Side-chain changes in a nanobody directed at a TonB C-terminal domain

The site considered here poses a mixed chemical problem. A β-strand offers backbone groups for hydrogen bonding, while its side chains, a neighbouring loop and a short helix present nonpolar surface interspersed with glutamates. A binder must cover this surface and compensate the polar groups it removes from water. The target is a TonB C-terminal domain-containing protein from Accumulibacter sp., and the binder is a nanobody of 125 residues. All structures and binding effects below come from computation, not measurement.

Target sequence: MADEPDILDGYLPTNELTVPPTPESPIVILPPEHPDWMQFKGHVTLVLYIGESGVIDKIHPENSNLPASIEKLAIDTFQNARMRAGERNGQPRKAKMKILVEFEAL

Starting nanobody: QVQLQESGGGLVQAGGSLRLSCAASGRTSGIYVMGWFRKAPGKEREFVAAISLGDSKVYYADSVKGRFAFSRDNAKNTVYLQMNSLKPEDTAVYYCVAAEYYQGSPTRLKVIVYWGQGTQVTVSS

A model of the two together, with the target as the first chain:
């Protein structure tokens, strides 16, 4: 309620940044130990809250149609990722960005 | 574009063996997983085995553990499935699959799965 905004204060949306956050290395979603995930088709939007050092402080999933195990896999993959911080006018800034993760079959 | 070509299917007696091959061609540098699924008549398509190319870990469905062995040839972008102790219930079309990670923008990440055309395996009793 009134306390939640303080935890997330100062995270700029990407449209207020001159340089958005980017991963320092490719983010690769590995298969779970007993996976049918490669036949899934679906998506989740991950809202990342990224500090000025590039550490991801929080991940919030939204608009998911994935099984819970696959959603958790996506979250855990990003939680361990290291980001290059977003910038505004050459200065690192805390950033809030949304990433759409899609699983497709071709 | 990634193209997958399976080979090695056929007819075999129960208790016998077959070796499936899958060669990947095209722009393969982004592929991070290769594997096999199978589709039997009247059943949903099911996972058989996969390998993570980054660390070479292999994953098997419980129904094939101990009987099937997965291997790869990095130089040829080819994976193999050695199928031993075959049972009539292993009868299916076997599909090679490959997955790549693609990030077309900072806000969109795709995991793209490519499927081969399939190769028939028939195990007679």
């Amino acid at each position: 309620m009134a306390d939640e905004p303080d935890i997330l204060d100062g995270y700029l949306p990407t449209n207020e940044l001159t340089v958005p956050p980017t991963p320092e290395s490719p983010i690769v979603i590995l298969p779970p130990e007993h996976p049918d995930w490669m036949q899934f088709k679906g998506h989740v939007t991950l809202v990342l809250y990224i500090g000025e050092s590039g550490v991801i402080d929080k991940i919030h999933p939204e608009n998911s149609n994935l099984p819970a195990s696959i959603e958790k896999l996506a979250i855990d993959t990003f939680q361990n990722a290291r980001m290059r911080a977003g910038e505004r006018n050459g200065q690192p800034r805390k950033a809030k960005m949304k990433i759409l993760v899609e699983f497709e079959a071709l | 574009q990634v193209q997958l070509q399976e080979s090695g299917g056929g007819l075999v007696q129960a208790g016998g063996s077959l070796r499936l091959s899958c060669a990947a061609s095209g722009r393969t540098s982004g592929i991070y997983v290769m594997g096999w699924f199978r589709k039997a008549p009247g059943k949903e398509r099911e996972f058989v085995a996969a390998i993570s190319l980054g660390d070479s870990k292999v994953y098997y469905a419980d129904s094939v553990k101990g009987r099937f062995a997965f291997s790869r040839d990095n130089a040829k972008n080819t994976v193999y499935l050695q199928m031993n102790s075959l049972k009539p219930e292993d009868t299916a079309v076997y599909y090679c699959v490959a997955a790549e990670y693609y990030q077309g923008s900072p806000t969109r990440l795709k995991v793209i799965v490519y499927w081969g055309q399939g190769t028939q395996v028939t195990v007679s009793s």

Numbering runs sequentially along each chain and follows no antibody scheme. At the outset, the binder's CDR3 loop pairs with the target's strand from Leu100 to Leu106, while CDR1, CDR2 and the framework meet the target's loop and helix. Every change is made in the binder, and each mutant is compared with the parent sequence, the best design up to that point.

(1) V113T alters a CDR3 valine that rests on target Met38 and forms backbone hydrogen bonds with target Glu104 and Leu106. This change is predicted to strengthen the interaction, and the mutant becomes the parent sequence. Threonine keeps the same partners, so the contacts do not explain the gain. Its hydroxyl may suit a partly polar setting while its branched shape preserves the strand.

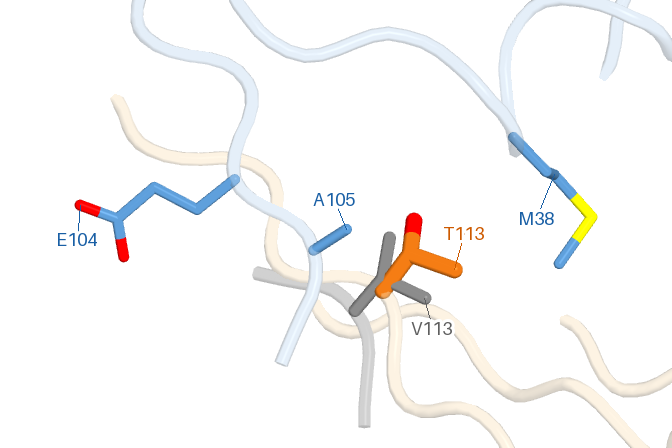
V113T with target Met38, Glu104 and Ala105; in all close-ups the old side chain is gray, the new one orange and target residues blue. Only one of the repeated predictions is pictured each time, with dashes for its possible hydrogen bonds; the text goes by what most predictions agree on, which may be fewer bonds.

(2) V111A shortens a CDR3 side chain that lies against target Ile29, Trp37 and Phe103. The binder is predicted to end up binding worse. Alanine keeps the backbone pairing and still touches target Phe103, but no longer reaches Ile29 or Trp37, and binder Tyr32 loses its hydrogen bond to the target's Ile29 backbone. A lone methyl group probably underfills this hydrophobic pocket.

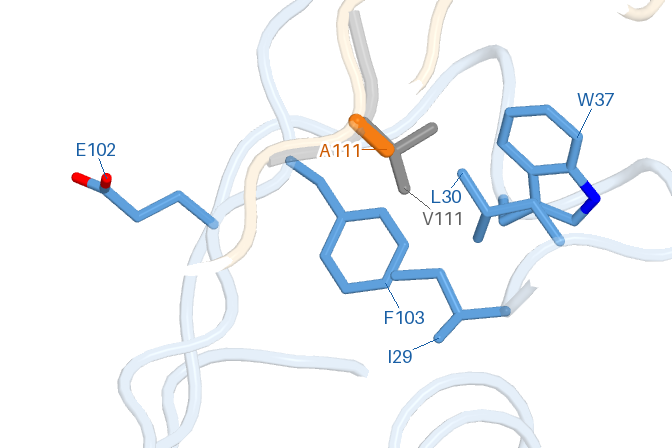
V111A with target Ile29, Leu30, Trp37, Glu102 and Phe103.

(3) Y32F, S52R and V111I are made together. In CDR1, Tyr32 touches target Val28, Ile29 and Trp37 and hydrogen-bonds to the Ile29 backbone; Ser52 in CDR2 has no persistent partner; Val111 occupies the pocket just described. By computation the combination appears neutral, and it is not kept. Phe32 gives up the hydrogen bond and target Val28, Arg52 reaches target Leu30, and Ile111 retains the valine's partners. The pocket seems to accept a slightly larger residue, although opposing effects could cancel.

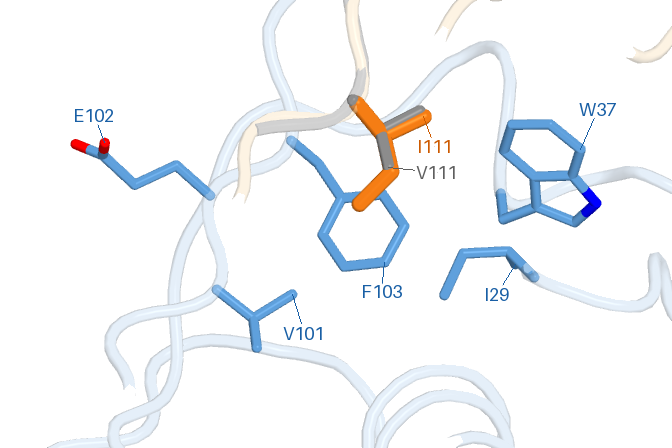
V111I with target Ile29, Trp37, Val101, Glu102 and Phe103.

(4) V33P, Y101R and T113R replace a CDR1 valine on target Pro31 and Met38, a CDR3 tyrosine on target Ile27 and Val28, and the threonine on target Met38. These substitutions greatly reduce predicted affinity. No reliable bound arrangement emerges, so there are no new contacts to interpret. Proline may distort CDR1, or arginine may crowd position 113, but no single change can be blamed.

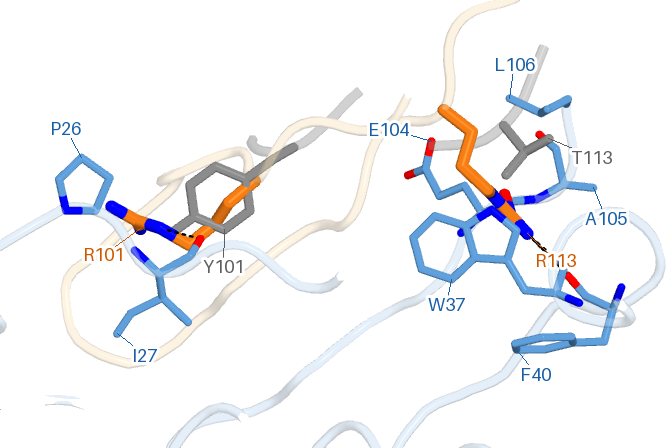
T113R and Y101R with target Pro26, Ile27, Trp37, Phe40, Glu104, Ala105 and Leu106.

(5) T107V removes the hydroxyl from a CDR3 residue whose contact is a backbone hydrogen bond with target Leu100. With valine in place, the modelled target is engaged less well than by the parent sequence. That bond persists, leaving the loss unexplained by contacts. The hydroxyl may favor solvent exposure or help to shape the loop.

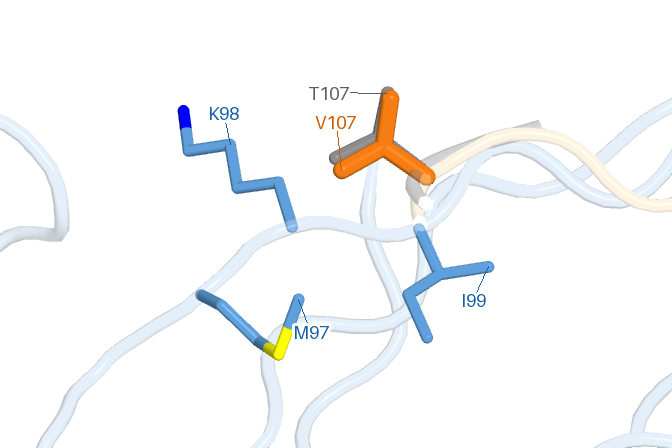
T107V with target Met97, Lys98 and Ile99.

(6) Y32F, V33I and Q103F alter the tyrosine on target Val28, Ile29 and Trp37, the valine on target Pro31 and Met38, and a CDR3 glutamine without a regular partner. Incorporating them is expected to boost affinity, and this mutant becomes the parent sequence. Phe32 covers target Ile29 and Trp37 without the former hydrogen bond, Ile33 meets target Trp37 and Met38, and the binder's new Phe103 reaches target Ile27. Binder Tyr101 shifts from target Val28 to Ile29, and binder Lys110 stops resting against target Glu102 and Glu104. Greater nonpolar burial plausibly accounts for the gain, though the credit cannot be divided.

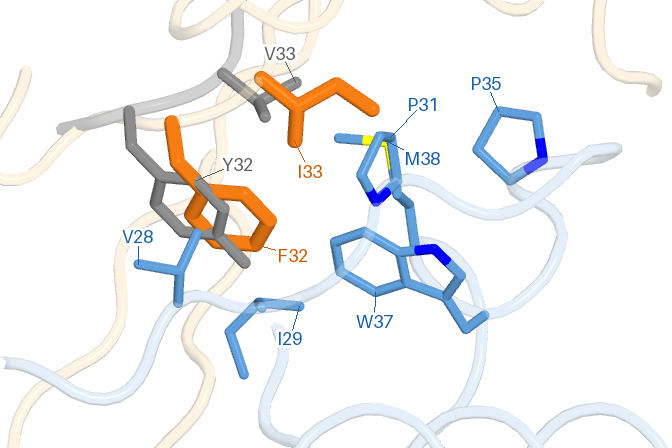
Y32F and V33I with target Val28, Ile29, Pro31, Pro35, Trp37 and Met38.

(7) I33L, Y101S and F103K affect the isoleucine on target Trp37 and Met38, the tyrosine that covers target Ile27 and Ile29 and hydrogen-bonds to the Ile27 backbone, and the phenylalanine on target Ile27. The set is predicted to weaken the interaction severely. Leu33 keeps the same partners, but Ser101 only grazes target Ile29 and Lys103 finds no lasting contact. Uncovering target Ile27 is a likely cause, although a cost from leucine's different branching cannot be excluded.

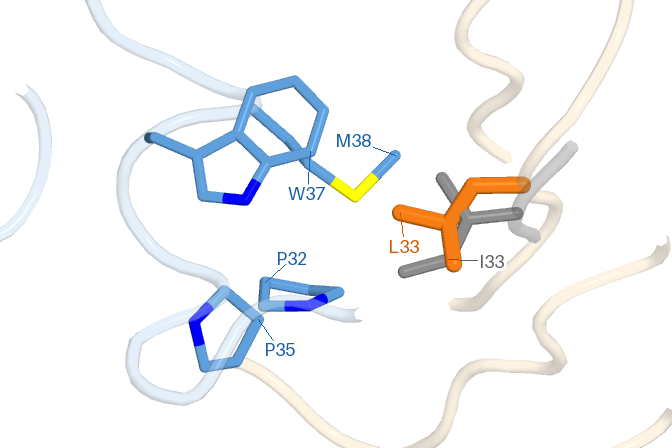
I33L with target Pro32, Pro35, Trp37 and Met38.

(8) F32H puts an imidazole in place of the CDR1 phenyl ring that lies on target Ile29 and Trp37. The modelled binder ends up binding worse. Histidine leaves both partners for target Val28, and binder Tyr101 loses its hold on target Ile27, hydrogen bond included. The smaller, more polar ring seems less suited to this hydrophobic patch than either phenylalanine or tyrosine.

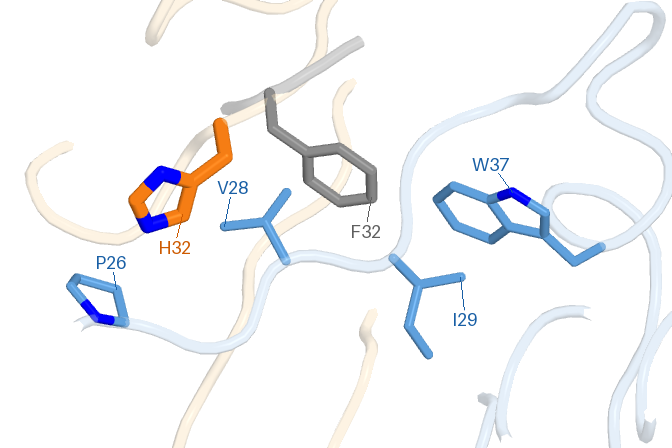
F32H with target Pro26, Val28, Ile29 and Trp37.

(9) S52K lengthens a CDR2 residue that now touches target Pro31. In the calculations this change appears neutral, and serine stays. Lysine makes no sustained contact with the target. Since arginine also occurred here in a neutral mutant, the position probably lies at the rim, where a long charged chain can reach solvent.

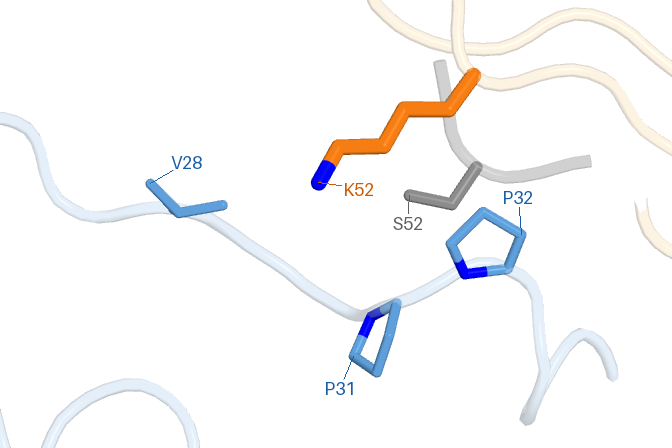
S52K with target Val28, Pro31 and Pro32.

(10) I112P replaces a CDR3 isoleucine that leans on target Leu106. The substitution sharply reduces computed affinity, and no dependable placement of the binder is found. Proline lacks an amide hydrogen and restricts backbone rotation, so it plausibly disrupts the strand that holds binder residues 111 and 113 against the target.

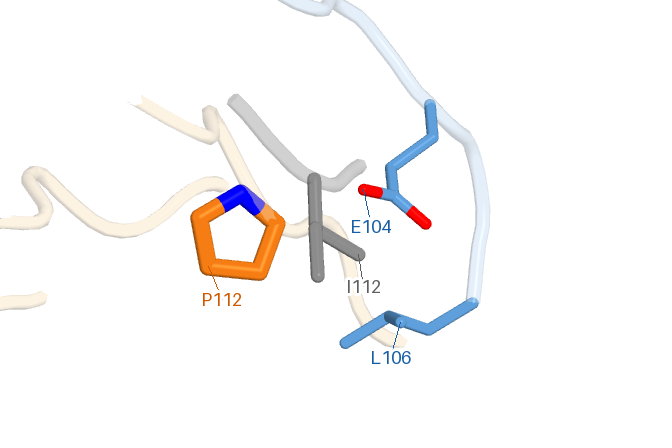
I112P with target Glu104 and Leu106.

(11) Y101D replaces the tyrosine that spans target Ile27 and Ile29 and hydrogen-bonds to the Ile27 backbone. With aspartate in place, predicted engagement is worse than for the parent sequence. Asp101 touches target Val28 and hydrogen-bonds to the Ile29 backbone instead, abandoning Ile27. A short, charged side chain probably cannot make up for the lost nonpolar cover.

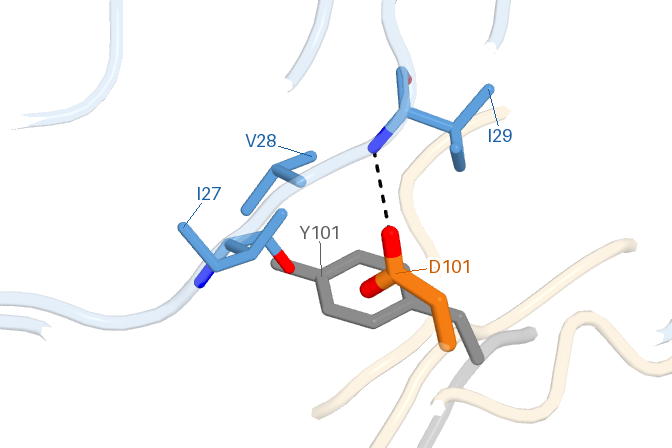
Y101D with target Ile27, Val28 and Ile29.

(12) Y101K, R108H and T113S alter that same tyrosine, a CDR3 arginine that rests on target Leu100 and forms a salt bridge with target Glu102, and the threonine on target Met38. Incorporating them is predicted to leave affinity about the same, and the parent sequence stands. Lys101 keeps the hydrogen bond to target Ile27 and lies along Ile27, Val28 and Ile29, suggesting that its methylene groups can stand in for a ring. His108 still touches target Leu100 and hydrogen-bonds to Glu102. Ser113 and binder Trp115 gain hydrogen bonds to the target's Met38 backbone. Each replacement appears to preserve its predecessor's role, though gains could mask losses.

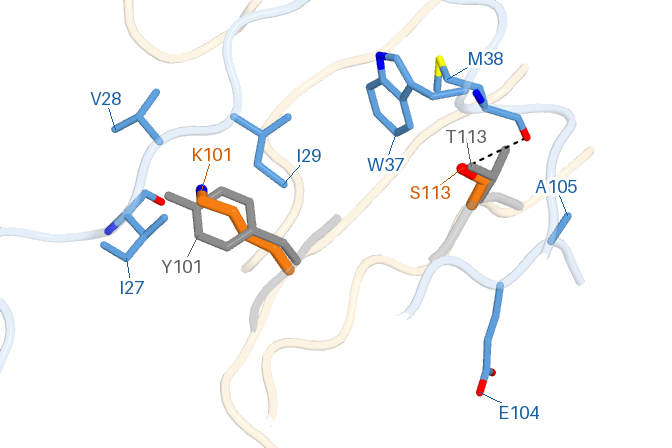
T113S and Y101K with target Ile27, Val28, Ile29, Trp37, Met38, Glu104 and Ala105.

(13) A98G removes the methyl group of a CDR3 alanine that only brushes target Met38. The change is expected to leave the interaction essentially unaltered, and it is not carried forward. Glycine makes similarly marginal contact, so the methyl probably contributes little.

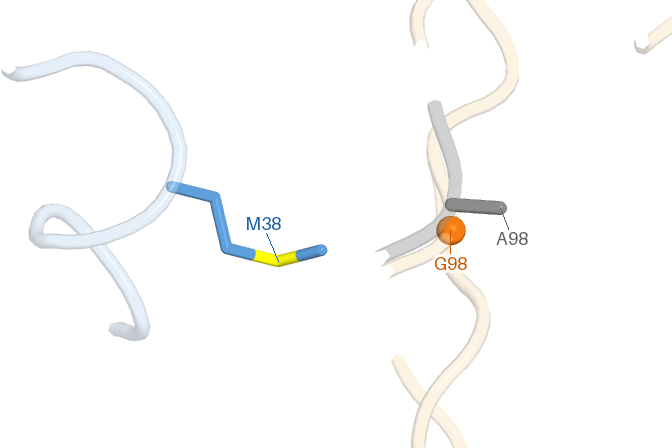
A98G with target Met38.

(14) Y59D, Y101W and R108Q replace a CDR2 tyrosine on target Pro31 and Glu33, the tyrosine on target Ile27 and Ile29, and the arginine at target Leu100 and Glu102. This mutant ends up with weaker predicted binding. Asp59 loses target Pro31 and remains beside Glu33, where like charges may repel. Trp101 covers both target isoleucines but lacks the backbone hydrogen bond. Gln108 leaves target Leu100 and exchanges the salt bridge for a hydrogen bond. Any of these could contribute.

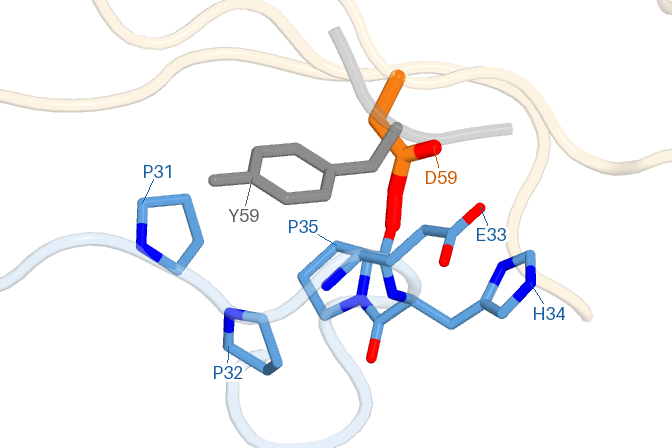
Y59D with target Pro31, Pro32, Glu33, His34 and Pro35.

(15) Y114F removes the hydroxyl of a CDR3 tyrosine lying against target Leu106. In the model this appears to be neutral, and tyrosine is retained. Phenylalanine keeps the contact, while binder Tyr59 loses touch with target Glu33. The ring, rather than its hydroxyl, presumably supplies the interaction.

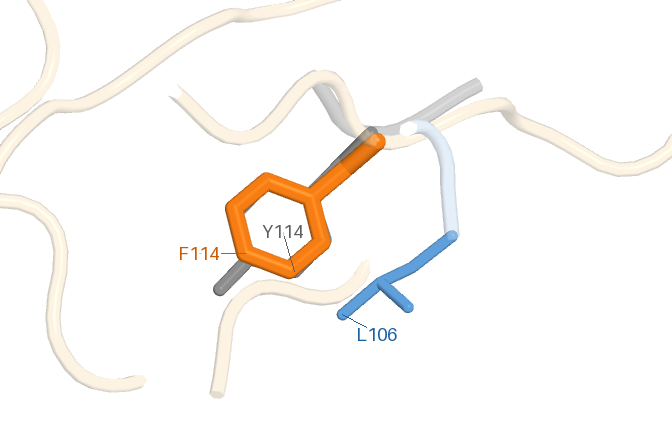
Y114F with target Leu106.

(16) I33N, T113I and Y114K alter the isoleucine on target Trp37 and Met38, the threonine on target Met38, and the tyrosine on target Leu106. These substitutions greatly reduce predicted affinity. Asn33 loses target Met38, and Lys114 scarcely reaches target Leu106. Ile113 adds target Trp37 and Ala105, but binder Val111 loses Trp37 and binder Trp115 loses its backbone hydrogen bond with Leu106. Crowding at 113 and poorer nonpolar cover at 33 and 114 are plausible causes that cannot be separated.

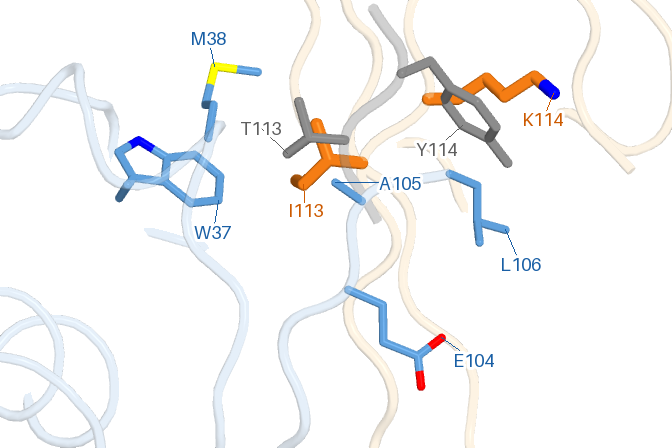
T113I and Y114K with target Trp37, Met38, Glu104, Ala105 and Leu106.

The best design overall is the sixth mutant, carrying Y32F, V33I, Q103F and V113T. It is predicted to bind far better than the starting nanobody, although confidence in its modelled interface is only moderate.

Final nanobody: QVQLQESGGGLVQAGGSLRLSCAASGRTSGIFIMGWFRKAPGKEREFVAAISLGDSKVYYADSVKGRFAFSRDNAKNTVYLQMNSLKPEDTAVYYCVAAEYYFGSPTRLKVITYWGQGTQVTVSS

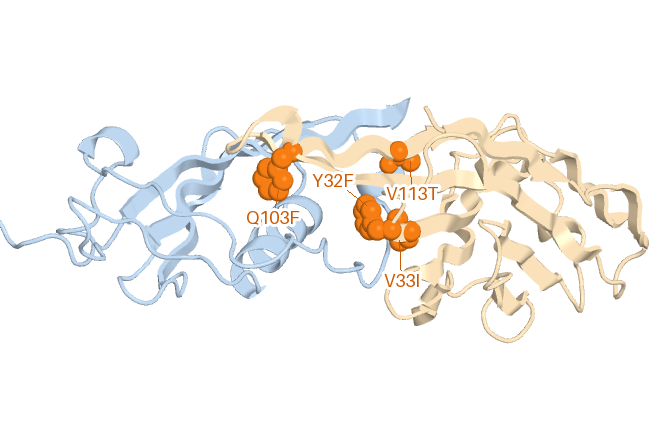
The whole final complex, with the target pale blue, the binder pale orange and side chains that differ from the start shown as orange spheres.

For this target, the predictions favor an intact CDR3 strand, paired through binder residues 107, 109, 111, 113 and 115 with target Leu100 to Leu106. Along it, they prefer threonine to valine at 107, valine or possibly isoleucine at 111, and a small hydroxyl-bearing residue at 113, with threonine best supported. Arginine at 108 pairs with target Glu102, and either tyrosine or phenylalanine at 114 covers target Leu106.

Beside the strand, the predictions favor nonpolar cover for target Ile27, Ile29, Trp37 and Met38, supplied by binder Phe32, Ile33 and Phe103, which are supported as a group. Position 101 appears to need a long side chain that both covers target Ile27 and hydrogen-bonds to its backbone, as tyrosine and lysine do. Positions 52 and 98 seem tolerant. The models argue against proline at 112, alanine at 111, histidine at 32 and aspartate at 101. On the weaker evidence of combined changes, they also disfavor bulk at 113, proline or asparagine at 33, aspartate at 59, and lysine at 103 or 114.